The target is a Dcp1-like decapping protein from Ordospora: MNDRESQVLRSAIESMDSLLDEIEYVANFTCVYHYGGDKWLKMNVEGTFVMYRRKNMPLIVIRVLNRKSLDDFVFELSEETKLGMGESLMTLSNGEGGIYGLWFKSSEYPKEIMNHLKKEQFIVEHNPVDKSDLHE

The starting nanobody, numbered sequentially along its chain: QVQLAETGGGLVQPGGARTLSCAASESVDDFVLSGWYRQAPGKPRELVAEIFSDGDISYGDSLKGRFTISRDNAANTVNLQMNNLAPEDTALYYCNAQLLSIRSAREYWGQGTQVTVSS

Predicted complex (target, then binder):
């Protein structure tokens, strides 16, 4: 992403969240899915993935800048958040309302996002869809 | 385990048309992404066309307008209509699909069908 594109993105995020501190990671395209207990259903949300740090709680926010409508996907990370990584899939859960899946075109994106979160010491180490979730 | 089986390849005259069909062992509506890739000898595999579960379509560079992708729910296939074929379209054409499991997105490939455009 060039400097002009980065400035435009920052301004867009700031207009939606005035506590934006720093953009931590950007992926050009992701599709959002929801798992309600049976199968993944595509939400009407796809577009630019942005993970950014805020000046105050919640400290990390994931936003998908929706290209299909005005309703973005917004997910606020907390100590209760369970993060998971499959090949081209990153999973997010706050324990209620099911699991969100962010699909990417390659497996490098979930890996880079998770590595970035580990460096910031803001990650739950266990995949929320690990072995135990499938046995129930 | 998803099985993908391509049909419709073969020899075709320049300027001709051909439809490739990819039969799937799972419902094509369940794929988060499915589509067609091609690989000519000595070249990297390249995207031809792909279709998302909601029907959105993306085409490879310079292929829009000549190639059309669609799903046929009755036949449970993902189809590629190719028009105005030229010798540079000669390649092994692969069907591809991704299906979400609760843990990951699983990718599946067919074995490929050869399309040869005679000079």
């Amino acid at each position: 992403m060039n400097d002009r594109e980065s400035q435009v993105l920052r301004s867009a995020i700031e207009s939606m969240d005035s506590l934006l501190d720093e953009i931590e990671y950007v992926a050009n395209f992701t599709c959002v899915y929801h798992y309600g207990g049976d199968k993944w259903l595509k939400m009407n949300v796809e577009g630019t993935f942005v993970m950014y740090r805020r000046k105050n709680m919640p400290l990390i926010v994931i936003r998908v800048l929706n290209r299909k409508s005005l309703d973005d996907f917004v997910f606020e990370l907390s100590e209760e958040t369970k993060l998971g990584m499959g090949e081209s899939l990153m999973t997010l859960s706050n324990g209620e309302g099911g699991i969100y899946g962010l699909w990417f075109k390659s497996s490098e994106y979930p890996k880079e996002i998770m590595n970035h979160l580990k460096k910031e010491q803001f990650i739950v180490e266990h995949n929320p869809v690990d072995k135990s979730d499938l046995h129930e | 385990q998803v099985q993908l089986a391509e049909t419709g390849g073969g020899l075709v005259q320049p300027g001709g048309a051909r439809t490739l069909s990819c039969a799937a062992s799972e419902s094509v509506d369940d794929f988060v992404l499915s589509g067609w890739y091609r690989q000519a000898p000595g070249k990297p595999r390249e995207l031809v066309a792909e279709i998302f579960s909601d029907g959105d379509i993306s085409y490879g560079d310079s292929l829009k307008g000549r190639f059309t992708i669609s799903r046929d729910n009755a036949a449970n296939t993902v189809n590629l209509q190719m028009n105005n074929l030229a010798p540079e379209d000669t390649a092994l054409y692969y069907c591809n699909a991704q299906l979400l499991s609760i843990r990951s997105a699983r990718e599946y490939w067919g074995q490929g069908t050869q399309v040869t455009v005679s000079s």

All structures and binding changes here were predicted by computer, and none was checked by measurement.

The first candidate, D56→S + I102→L + S104→T, showed a predicted loss in affinity. In the starting binder, D56 in CDR2 formed a salt bridge with target K68, while I102 and S104 in CDR3 rested against target Y35, V129 and G86. The candidate had no reliable pose to explain the loss, and the starting design stayed.

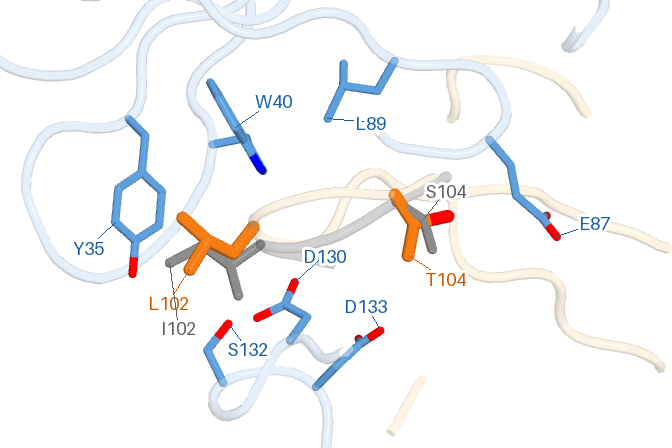
I102→L and S104→T near target Y35, W40 and E87, with old side chains gray, new ones orange and target residues blue. Dashes in these pictures mark polar contacts in a single prediction; the text goes by what most predictions agree on, which may be fewer bonds.

With F52→Y + D54→S + I102→L, the binder ended up binding better in the model and became the best design so far. In CDR2, Y52 kept the aromatic contacts with target F29 and W103. D54 had paired with target K42 and K68 but also sat near the negative E46, so neutral serine gave up both attraction and repulsion. L102 stayed against target Y35, and binder A105 gained a backbone hydrogen bond to target E87. No single replacement could take the credit.

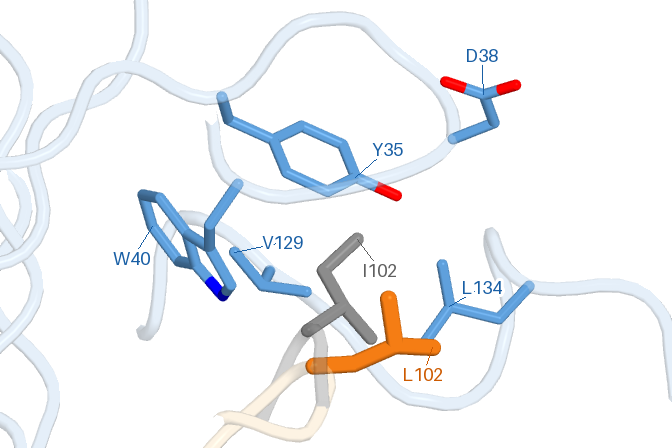
I102→L beside target Y35, V129 and L134.

Predicted binding after V32→L + L102→M + R103→L fell sharply. V32 in CDR1 had nestled against target Y33 and W103, where a longer side chain may not fit, and leucine could not repeat R103's side-chain hydrogen bond to the backbone of target V129. With no dependable pose, the cause stayed open.

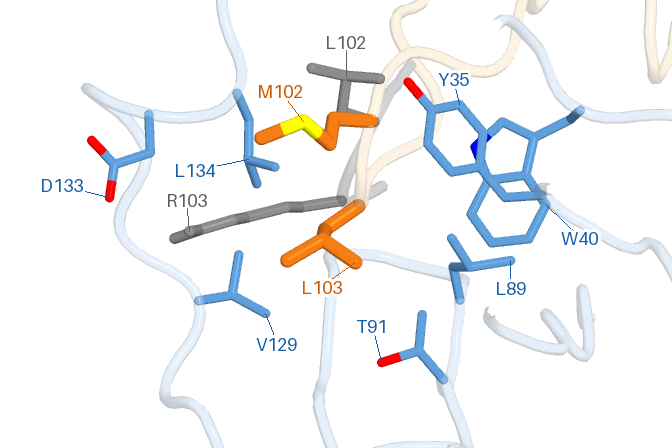
R103→L and L102→M near target Y35, L89 and V129.

For L33→V + S54→Y + L100→V, the modelled interface bound far worse and could not be placed with confidence. Two leucines were shortened together: L33 in CDR1, against target W103 and K105, and L100 in CDR3, against target Y33, W40 and W103. Tyrosine also added bulk where S54 had only grazed the target.

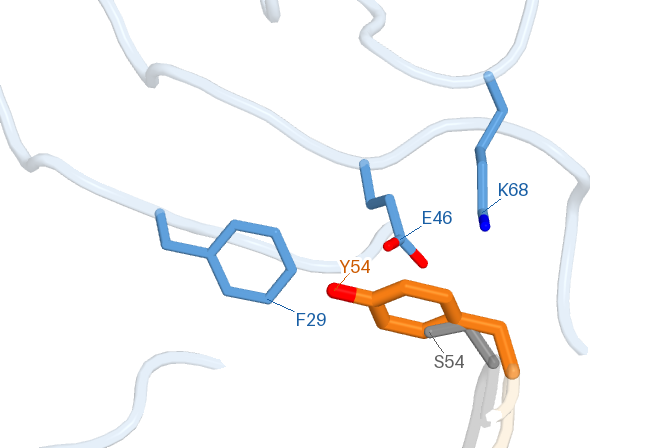
S54→Y overlaid on the earlier pose, with target F29, E46 and K68.

The next candidate was Y52→Q + S53→T + L102→R, and the computed result was a large loss, with no settled pose. It removed the ring lying against target F29 and W103, added a branch beside target K42 and put a charge next to target Y35. Any of these could have been responsible.

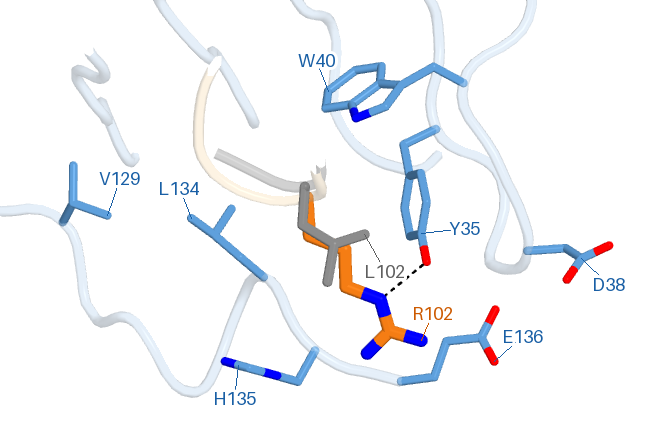
L102→R near target Y35, D38 and W40.

Expected affinity for L100→V alone was badly compromised. Leucine had reached the rings of target Y33, W40 and W103. Valine is just as nonpolar but shorter, and branches nearer the backbone, so it probably could not fill that space. No convincing pose remained to confirm this.

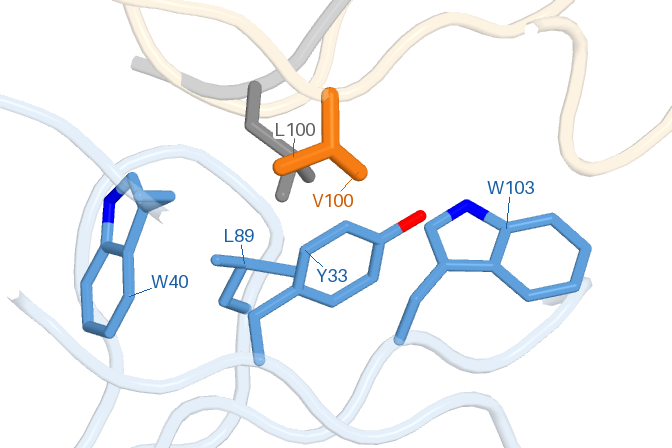
L100→V among target Y33, W40, L89 and W103.

A105→L brought a large predicted drop in affinity and left the binder's placement uncertain. This CDR3 alanine had sat against target S88 while its backbone bonded to target E87. Such a close approach likely left too little room for leucine.

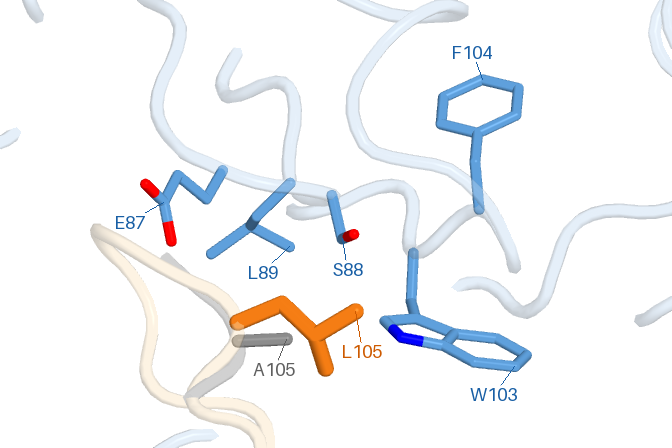
A105→L overlaid on the earlier pose, with target E87, S88 and L89.

As for Y52→L + L100→F + S101→G, the binder was predicted to bind far worse, without a trustworthy pose. Position 52 lost its ring, while position 100 gained one among the target's aromatics. Glycine may also have loosened the backbone where S101 had bonded to target W40.

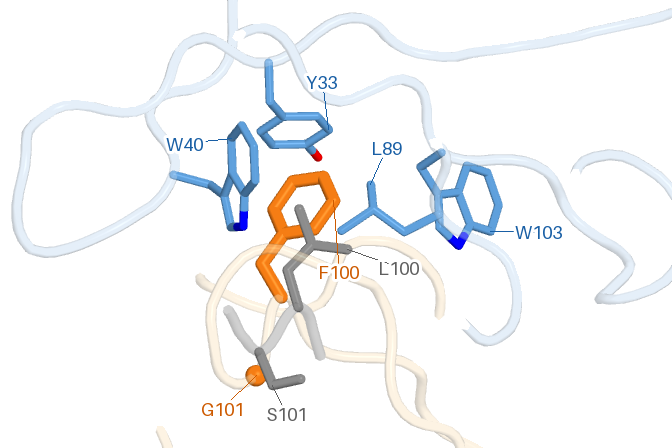
L100→F and S101→G overlaid on the earlier pose, with target Y33, W40 and W103.

Modelled binding after R103→K improved, making this the best design so far. Arginine had bonded to the backbone of target V129 and lain against target K131. Lysine still touched V129 but formed a salt bridge with target D130, a plausibly better use of the same positive charge.

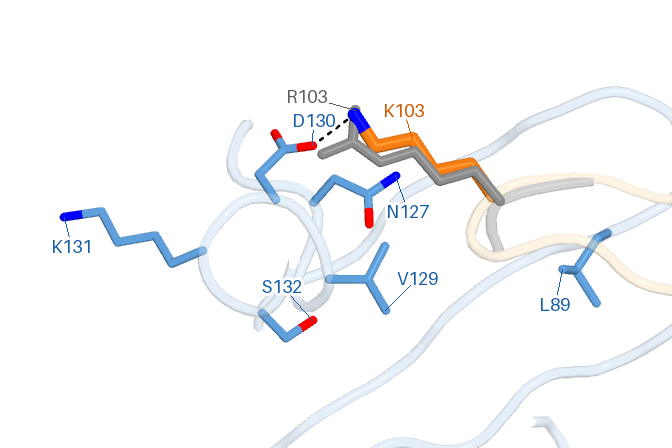
R103→K near target V129, D130 and K131.

With L33→S + L102→Q, the computed interface bound about as well as before. S33 still met target W103, and Q102 added hydrogen bonds with target Y35 and W40. Binder Y52 gained contact with target K105, while binder E50 lost its salt bridge to it. Gains and losses may have cancelled, and neither replacement was kept.

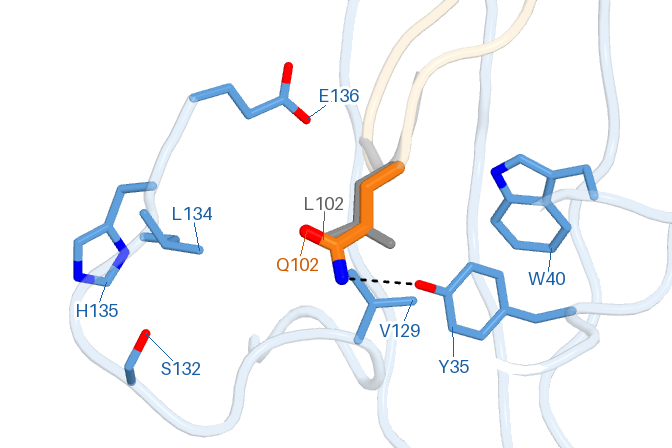
L102→Q beside target Y35, W40 and V129.

For S53→G + K103→Y, the prediction was a gain over the best design so far, and both were carried forward. S53 had hydrogen-bonded to target Y33. G53 instead bonded through its backbone to target K42, which also gained a salt bridge and a backbone hydrogen bond with binder D29, despite the like charge of framework R71 nearby. Y103 gave up the bridge to target D130 and only skimmed target M85, G86 and L89. The contacts suggested a benefit around K42, though neither replacement was tried alone.

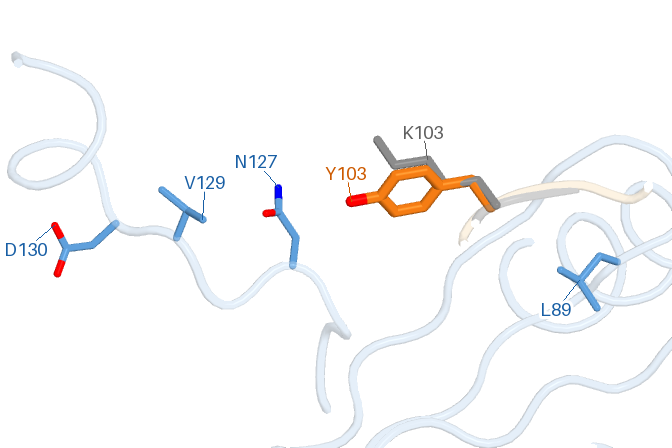
K103→Y near target L89, V129 and D130.

Expected affinity for D56→H + S101→T + Y103→S improved, giving a new best design so far. Histidine gave up the salt bridge to target K68 but removed a negative charge beside target E46. T101 preserved the backbone bond to target W40, and S103 made a backbone-to-backbone bond with target G86. A small residue may have let CDR3 settle closer there.

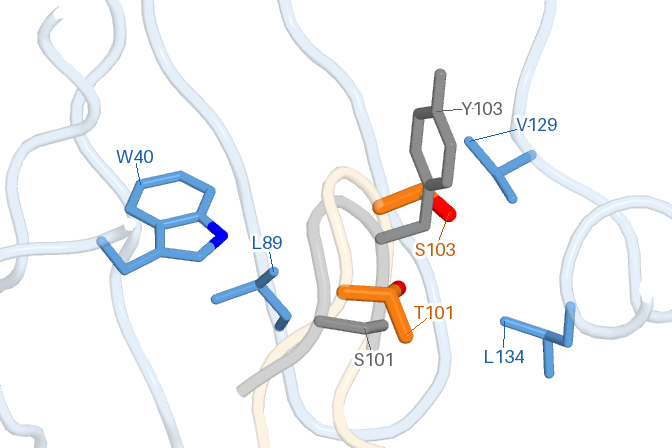
Y103→S and S101→T near target W40, L89 and V129.

L33→A + S103→Y + S104→T gave a predicted loss in affinity and was set aside. A33 kept contact with target W103, and T104 kept serine's contacts with target G86 and E87. Y103 leaned on target L134 and lost the backbone bond to G86, making it a plausible culprit. Binder E50 also lost its bridge to target K105.

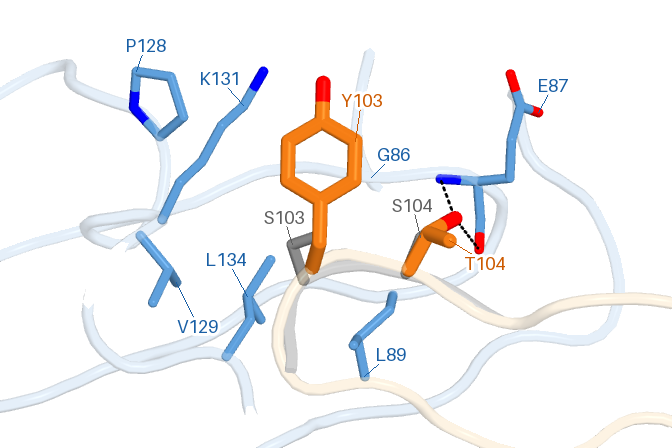
S103→Y and S104→T near target G86, E87 and L134.

With Y52→F + L100→W + T101→I, the binder ended up binding far worse in the model, with no credible pose. Phenylalanine had been tolerated at 52 in the starting design, which shifted suspicion to CDR3. Tryptophan may have overfilled leucine's place between target Y33, W40 and L89.

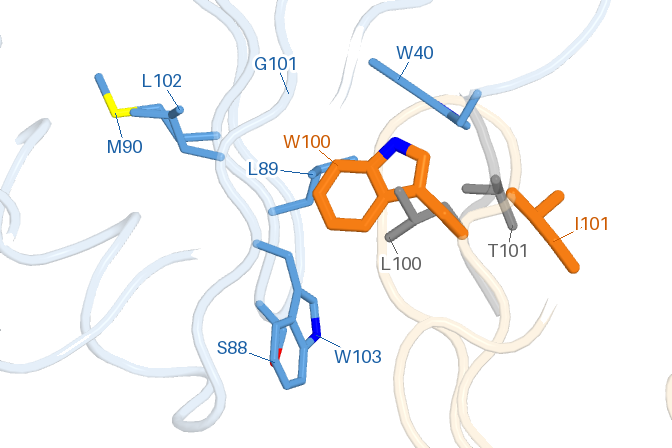
L100→W and T101→I overlaid on the earlier pose, with target W40, L89 and W103.

Predicted binding after L33→V alone was greatly reduced, and the pose became unreliable. Leucine, serine and alanine had all managed to touch target W103 from here, so size was an unlikely explanation. Valine's branch next to the backbone may have disturbed CDR1 or crowded the tryptophan.

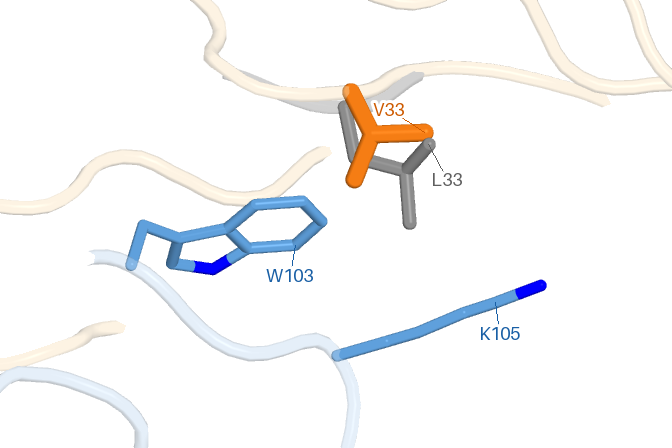
L33→V overlaid on the earlier pose, with target W103 and K105.

For Y52→D + G53→L + L102→I, the modelled interface bound much worse and lacked a clear pose. Aspartate put a charge against target F29 and W103, and leucine added bulk where G53's backbone met target K42. Both seemed likelier causes than restoring the original isoleucine beside target Y35.

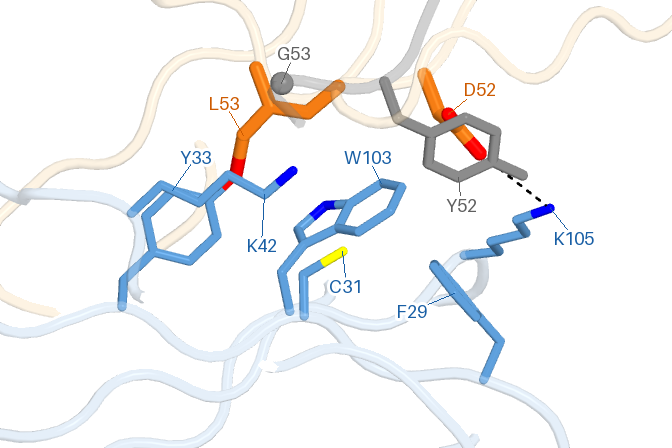
Y52→D and G53→L near target F29, K42 and W103.

Then came V32→T + G53→S + T101→N, for which the computed result was a steep loss. Threonine brought a hydroxyl to the nonpolar contact with target Y33 and W103. The other replacements altered residues whose backbones bonded to target K42 and W40. Without a firm pose, their effects could not be separated.

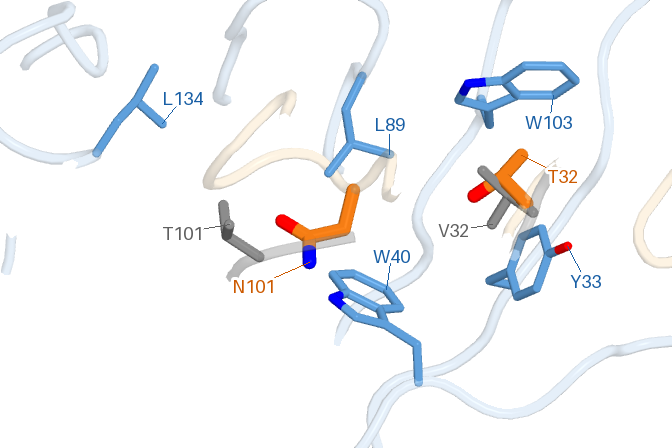
V32→T and T101→N overlaid on the earlier pose, with target Y33, W40 and W103.

Expected affinity for L33→A + H56→S + S104→T improved, and all three were kept. H56 had hardly reached target E46, whereas S56 hydrogen-bonded to both E46 and K68, as a hydroxyl can by donating and accepting. A33 and T104 preserved their predecessors' contacts, and target K105 again traded binder E50 for Y52. The same two replacements had lost alongside S103→Y, so the difference pointed to serine at 56, at 103 or at both.

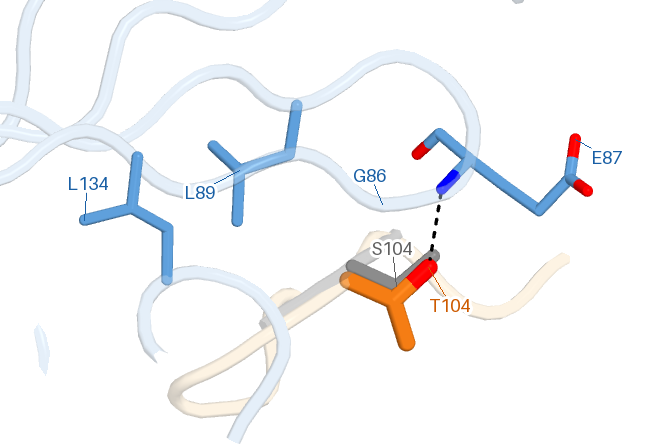
S104→T near target G86, E87 and L89.

That candidate was the best overall, with a confidently modelled interface and far better predicted binding than the start: QVQLAETGGGLVQPGGARTLSCAASESVDDFVASGWYRQAPGKPRELVAEIYGSGSISYGDSLKGRFTISRDNAANTVNLQMNNLAPEDTALYYCNAQLLTLSTAREYWGQGTQVTVSS

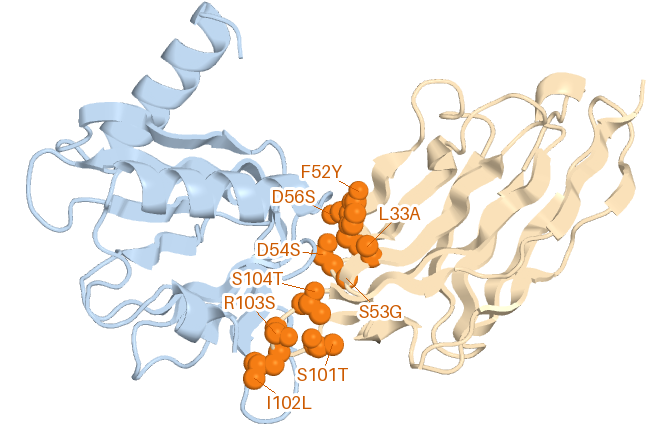
The final complex, with the target pale blue, the binder pale orange and side chains changed from the start as orange spheres.

The predictions favored a binder that covered the target's aromatic strand residues with closely fitted side chains: V32 against target Y33 and W103, an aromatic at 52 against F29 and W103, and L100 against Y33, W40 and L89. Binder Q98 added a hydrogen bond to W103. Position 102, beside target Y35, was more forgiving, accepting leucine, isoleucine or glutamine.

Around that core, the models preferred small residues. Serines at 54 and 56 suited the mixed charges of target E46 and K68, while G53 and D29 held target K42. In CDR3, T101 bonded to target W40, and S103, T104 and A105 followed the backbone of target G86 and E87.

The clearest things to avoid were valine at 33 or 100 and leucine at 105, each a large predicted loss by itself. Larger rings at 100, nonaromatic residues at 52 and replacements of V32 also fared poorly, though only in combinations. Context mattered too: all three replacements in the first, losing candidate appeared in the final design.